Scientist: The target is an SRPBCC domain-containing protein from Echinicola.

Target sequence: MTSIEHLNPIKASKETVYQALISQEGLGKVWTPKLSVRPEVGAINEFDFDEGYITKMKVLELKDNERVFWECVDSDEEWIGTKISFELIEKDGITDVVLKHYDWRELTDFYRFCNYHWAMFLKRLKEYCEGK

Starting binder: RKRRKKLKLSEEQKQRLYHQMAMGWPNKSEGHRKIFERAIEILEEDPDVDLADELMEKVGIDDYEDEELAKNYDDFVDFMYQFALFLLRKLFR

A model of the two together, with the target as the first chain:
């Protein structure tokens, strides 16, 4: 199974980064302002990317300040069944965010574009968490 | 370079491409949407465009006047270049 993987350092505590990834406010600034998010396992988080292009992510695991884990249950066809995880590792005031987007059925041109898209997501996450 | 056949995308295909773009650039203004739509139009109308730099030049992002476009202009230009690469790869498969 093929995965997109990123590691990005953020000059913030893992608590700050975790709250950005589980909250309406954080994901609203980092990903899309049209969303419905609940920070609980089993919840279906909804992200509207314009004109009803909805992505639905089931929360599979939340490990306080360490891990956020989602499964895509509705979106573009290529995303359905894929999984997204964020692992947070803090040392000396810097949190490394390890993002994986895996279980892609095939290496497509959209997969390659999403590699860039996730890099930009992590840039926005960094800016949000660092107060930029 | 081998010329590609003139492209004709269905409305469903265009809507999917818009969805895929929107997943990477939410909060689009009318200017952002016009630029995306123009990129698709150029690829349909001009089979000689087969490089991302050529597509970006023909789109003419600098010619659009839009307040939201101006706020994140450099990031949007970079994003549109990557989206142009995606579009062109899709057409040559």
């Amino acid at each position: 199974m093929t995965s997109i993987e990123h590691l990005n350092p953020i000059k913030a505590s893992k608590e700050t980064v975790y709250q950005a990834l589980i909250s309406q406010e954080g994901l609203g600034k980092v990903w899309t302002p049209k969303l419905s998010v609940r920070p609980e396992v089993g919840a279906i988080n909804e992200f509207d990317f314009d004109e009803g292009y909805i992505t639905k992510m089931k929360v599979l695991e939340l490990k306080d300040n360490e891990r956020v884990f989602w499964e895509c249950v509705d979106s573009d066809e290529e995303w359905i069944g894929t999984k997204i995880s964020f692992e947070l590792i803090e040392k000396d005031g810097i949190t490394d965010v390890v993002l994986k987007h895996y279980d892609w059925r095939e290496l497509t041109d959209f997969y390659r574009f999403c590699n860039y898209h996730w890099a930009m997501f992590l840039k926005r996450l960094k800016e949000y968490c660092e107060g930029k | 370079r081998k010329r590609r056949k003139k492209l004709k995308l269905s409305e469903e295909q265009k809507q999917r491409l818009y969805h895929q773009m929107a997943m990477g650039w939410p909060n689009k203004s009318e200017g952002h949407r016009k630029i995306f739509e123009r990129a698709i139009e150029i690829l349909e109308e001009d089979p000689d465009v087969d490089l991302a730099d050529e597509l970006m030049e023909k789109v003419g992002i600098d010619d659009y006047e839009d307040e939201e476009l101006a706020k994140n202009y450099d990031d949007f230009v970079d994003f549109m270049y990557q989206f142009a690469l995606f579009l062109l790869r899709k057409l040559f498969r």

The structures and binding effects discussed here are all computed, and none is measured.

What does R89H do? The binder's R89, in helix 5, forms a salt bridge with target D109.

Colleague: Predicted binding is about the same, so the starting binder remains the working design. Histidine hydrogen-bonds to D109 and packs against it, perhaps making up for the lost salt bridges from binder positions 89 and 93.

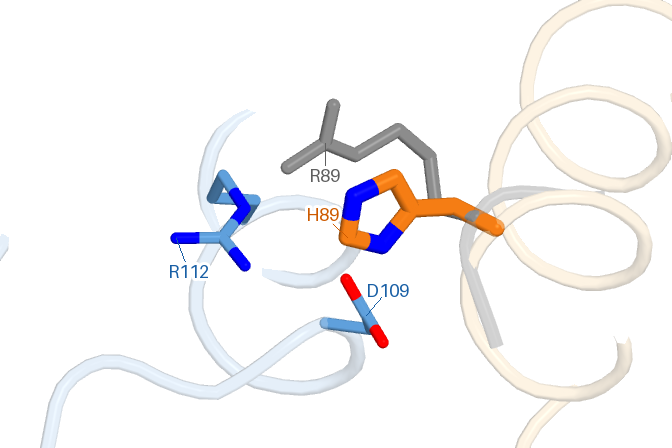
R89H beside target D109 and R112, with the old side chain gray, the new one orange and target residues blue. In every panel, a dashed line is a polar contact in that particular model; the text counts only contacts that most of the models share.

Scientist: And F86L? That helix 5 phenylalanine rests on target D109, F110 and F113.

Colleague: This mutant is expected to be a weaker binder. Leucine keeps D109 and F113 but loses F110, suggesting that it is too small to span both target rings.

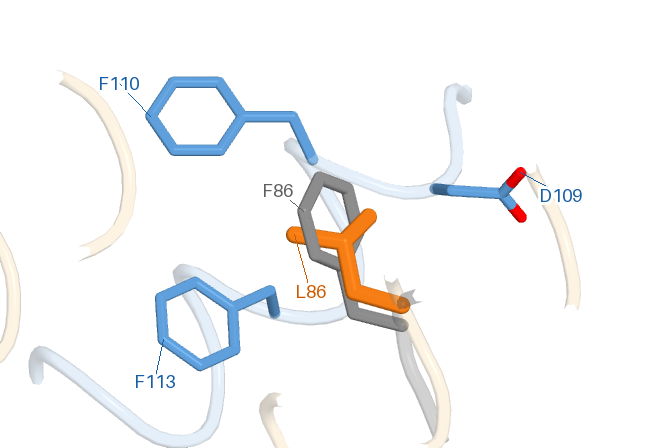
F86L with target D109, F110 and F113.

Scientist: What about G24T in helix 1? The glycine only grazes target H117 and R124.

Colleague: Predicted binding is stronger, and this becomes the working design. Threonine packs against target F113 and H117, probably filling space that glycine leaves empty. Binder M23 also switches its backbone hydrogen bond from target H117 to W31.

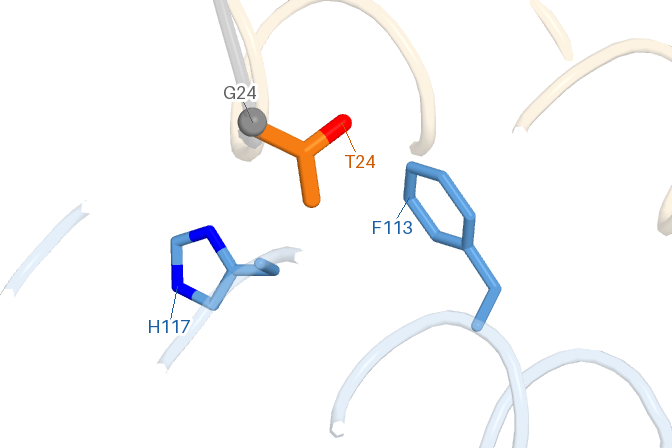
G24T with target F113 and H117.

Scientist: D75Y replaces a helix 5 aspartate that pairs with target K123. How does it fare?

Colleague: It is expected to be a much weaker binder. Tyrosine lies against target M120 and K123, but the salt bridge is gone. Packing apparently cannot replace a negative charge facing that lysine.

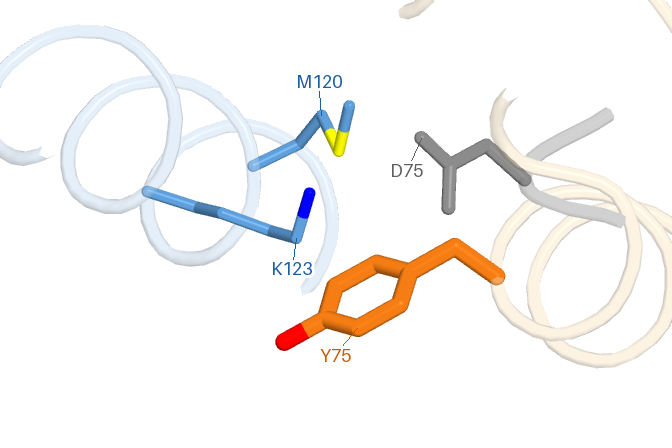
D75Y with target M120 and K123.

Scientist: Consider K28W/F83L. Loop residue K28 hydrogen-bonds to the backbone of target F49 and forms a salt bridge with D50, while F83 in helix 5 sits on target F113.

Colleague: Predicted binding is far weaker. Tryptophan scarcely reaches D50, and leucine has no stable target contact. A polar anchor and an aromatic contact disappear together, so the loss cannot be assigned to either.

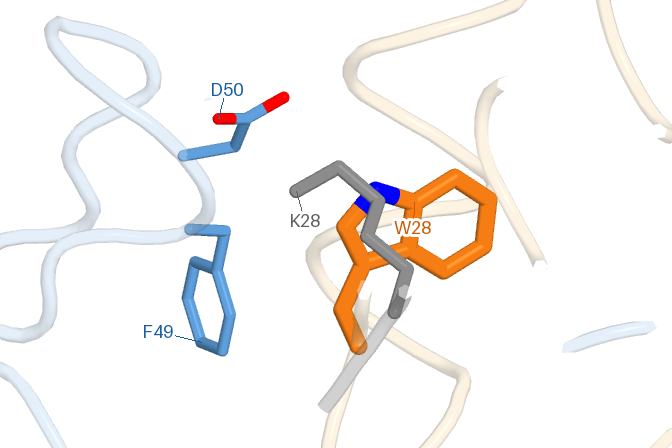
K28W with target F49 and D50.

Scientist: What happens with F86P, at the ring covering target D109, F110 and F113?

Colleague: The result is expected to be a much weaker binder. Proline holds none of those contacts. It also lacks the backbone NH used in helical hydrogen bonding, so it may distort helix 5.

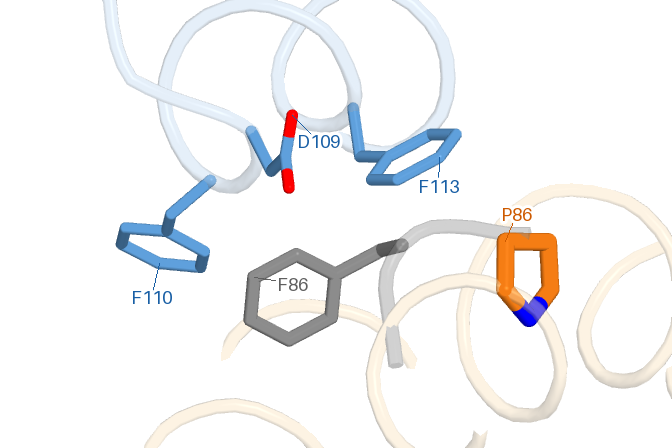
F86P with target D109, F110 and F113.

Scientist: H32F changes a helix 2 residue with no lasting target contact. What follows?

Colleague: Predicted binding is stronger, so H32F joins G24T in the working design. Phenylalanine makes no lasting contact either. Elsewhere, binder H19 gains packing on target D76 while some contacts with Y53 and W31 vanish, which does not explain the gain.

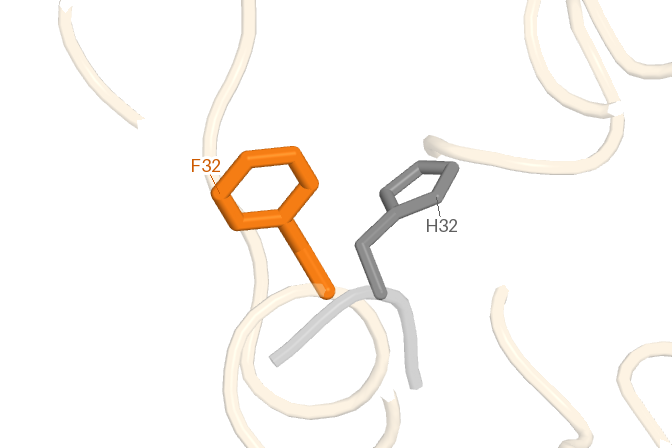
H32F, with no target residue near enough to draw.

Scientist: And A70E in helix 4, where alanine has no regular partner on the target?

Colleague: This one is expected to be a weaker binder. Glutamate finds no partner either. Binder T24 gains contacts, but M23 loses its packing on target D76 and F110, so the cost may be an indirect shift of helix 1.

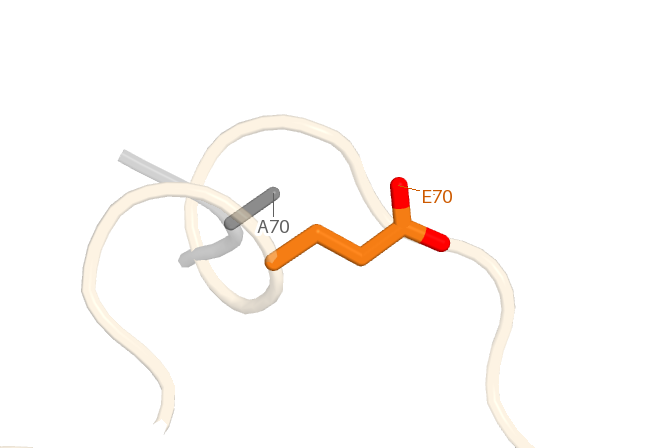
A70E, with no target residue near enough to draw.

Scientist: How about P26G? This proline, in the loop after helix 1, leans on target R124.

Colleague: Predicted binding is much weaker. Glycine merely brushes target W31, P33 and F49. Proline restricts the backbone, so it probably shapes the loop as well as providing packing.

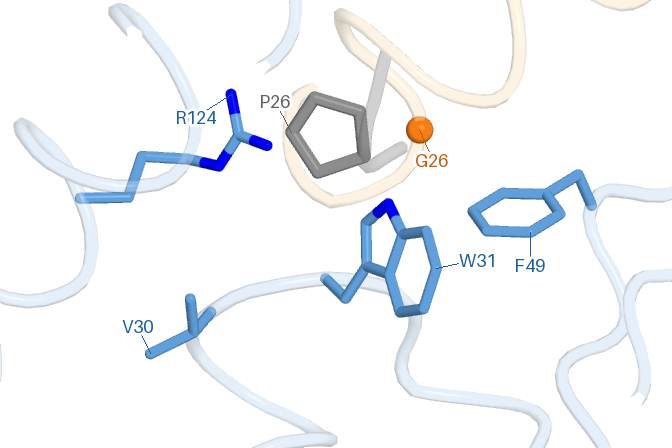
P26G with target V30, W31, F49 and R124.

Scientist: Take Q15F in helix 1. The glutamine hardly reaches target Y53.

Colleague: The mutant is expected to be a far weaker binder. Phenylalanine does pack on Y53, but binder M23 loses its hold on target W31 and D76, and binder R33 loses its salt bridge with target E51. The bulky ring may unsettle the surrounding fit.

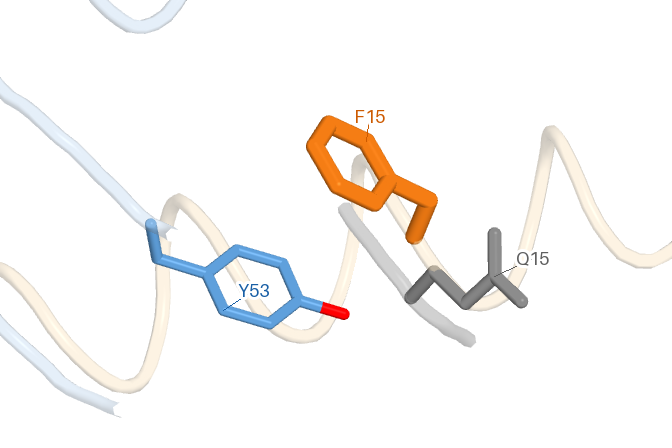
Q15F with target Y53.

Scientist: What of F86N/R89S? F86 covers target D109, F110 and F113, and R89 packs against D109 and pairs with its charge.

Colleague: Predicted binding is much weaker. Asparagine retains only F113, and serine has no consistent contact, although binder K90 takes over the salt bridge with D109. This fits a need for the ring at 86, but the two effects are not separated.

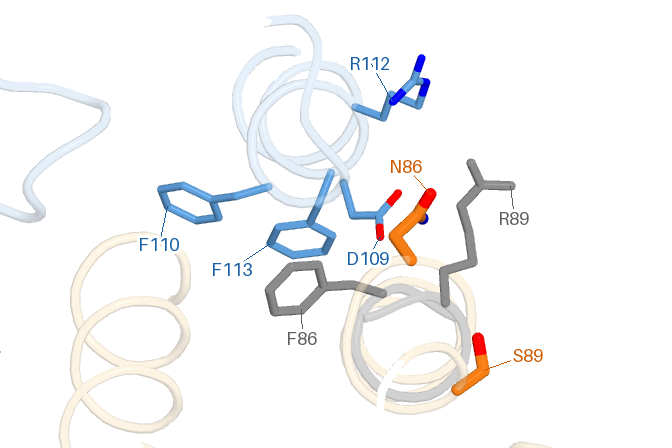
F86N/R89S with target D109, F110, R112 and F113.

Scientist: R33Y replaces a helix 2 arginine that forms a salt bridge with target E51. What does that do?

Colleague: It is expected to be a weaker binder. Tyrosine hydrogen-bonds to target D50 instead. A neutral donor probably suits these adjacent acidic residues less well than a positive charge.

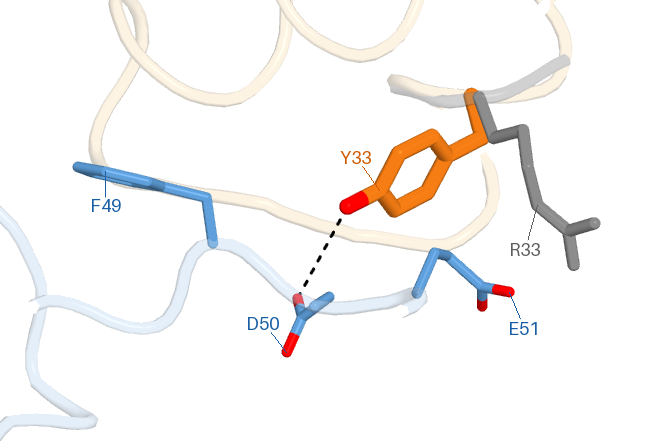
R33Y with target F49, D50 and E51.

Scientist: And P26Q, at the loop proline resting on target R124?

Colleague: Predicted binding is far weaker. The mutant has no reliable placement on the target, so its contacts cannot be read. As with glycine, losing proline's rigidity is a plausible cause.

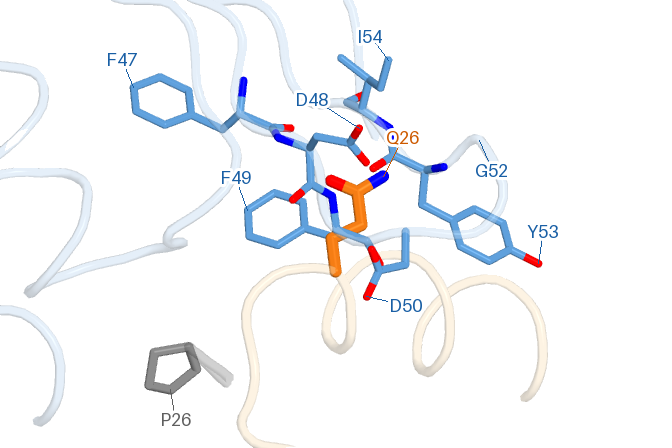
P26Q overlaid on the working design's pose, with target F47, D48, F49, D50, G52, Y53 and I54.

Scientist: How does Q15E/E65I compare? Q15 just skims target Y53, and loop residue E65 makes no persistent target contact.

Colleague: This mutant is expected to be a stronger binder, and both mutations enter the working design. Glutamate still only skims Y53, and isoleucine has no persistent contact. Binder Y18 and H19 gain hydrogen bonds to target D50 and the I54 backbone, respectively. Helix 1 may sit better, though neither mutation can be credited alone.

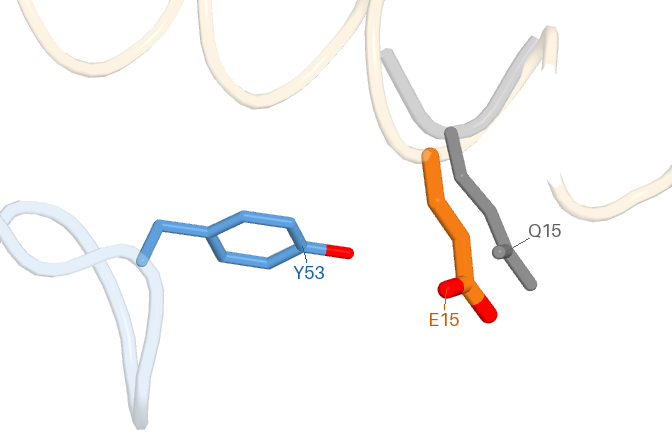
Q15E with target Y53.

Scientist: What about P26G/E44Q? P26 lies against target R124, while E44 in helix 2 has no stable target contact.

Colleague: Predicted binding is much weaker. Glycine only grazes target W31 and F49, glutamine finds no partner, and binder H19 loses target I54 and S75. The earlier result for P26G alone suggests that it could account for this.

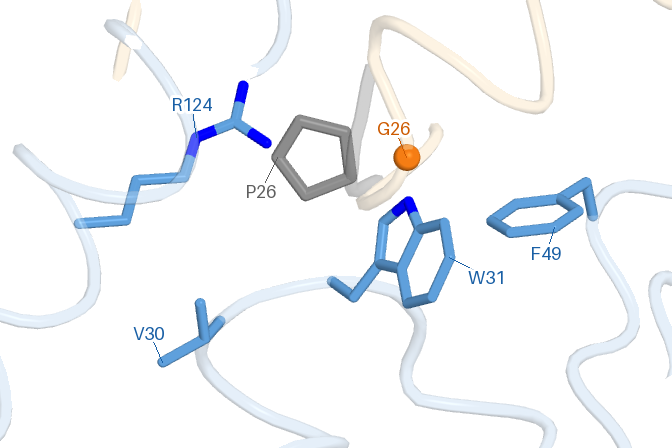
P26G with target V30, W31, F49 and R124.

Scientist: Consider K28P. The lysine lies along target F49 and D50 and hydrogen-bonds to the F49 backbone.

Colleague: The mutant is expected to be a weaker binder. Proline still touches D50 but cannot donate a hydrogen bond, so losing the attachment to F49 is the likely cost.

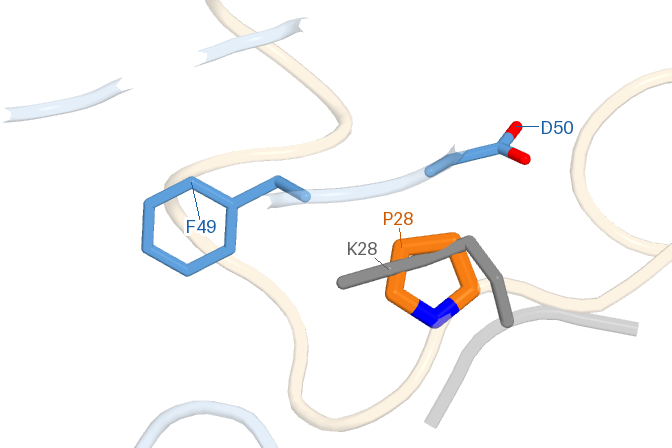
K28P with target F49 and D50.

Scientist: And R16L/M23L, both in helix 1? R16 forms salt bridges with target D76 and E78. M23 packs on target F49, W79 and F110 and has a backbone hydrogen bond with W31.

Colleague: Predicted binding is far weaker. L16 hardly reaches D76, while L23 keeps the hydrophobic packing but loses the W31 bond. The missing salt bridges are a plausible cause, though neither mutation is tested alone.

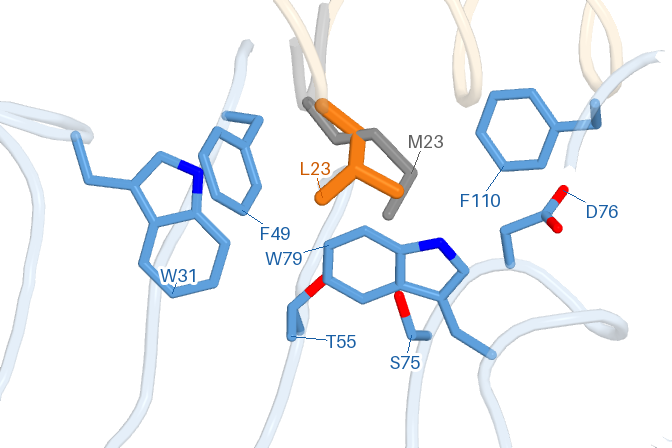
M23L with target W31, F49, T55, S75, D76, W79 and F110.

Scientist: Which design comes out best overall?

Colleague: The one carrying Q15E/G24T/H32F/E65I. It is expected to be a much stronger binder than the starting design, and its modelled interface is confident.

Final binder: RKRRKKLKLSEEQKERLYHQMAMTWPNKSEGFRKIFERAIEILEEDPDVDLADELMEKVGIDDYIDEELAKNYDDFVDFMYQFALFLLRKLFR

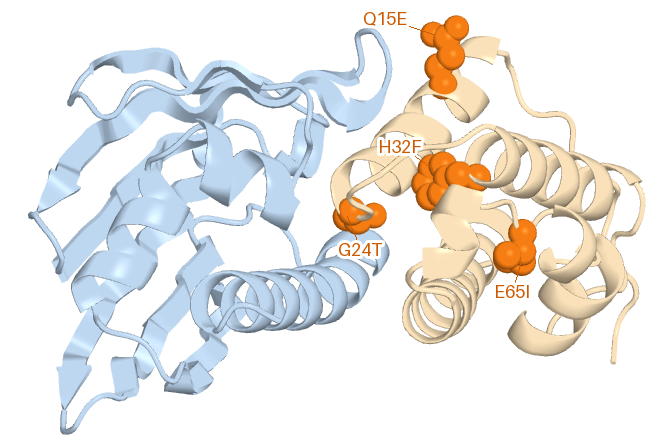
The whole final complex, with the target pale blue, the binder pale orange and side chains that differ from the start as orange spheres.

Scientist: So what does this target want from a binder?

Colleague: The predictions favor a hydrophobic center bordered by complementary charges. Binder helices 1 and 5 carry most of it. M23 lies against target F49, W79 and F110, a compact threonine at 24 meets F113 and H117, and phenylalanines at 79, 83 and 86 gather on F113. Position 86 does best with its aromatic ring, and the loop with proline at 26.

Around the edge, they favor positive binder residues facing the target's acids: R16 at D76 and E78, and K28 and R33 near D50. Binder D75 supplies a negative charge for target K123, Y18 and H19 add hydrogen bonds, and position 89 accepts arginine or histidine. F32 and the E15/I65 pair are also favored, apparently indirectly.

The changes to avoid, on these predictions, are replacing P26, shrinking F86, putting proline at 28 or 86, glutamate at 70 or phenylalanine at 15, and trading the charges at 33 and 75 for aromatic bulk.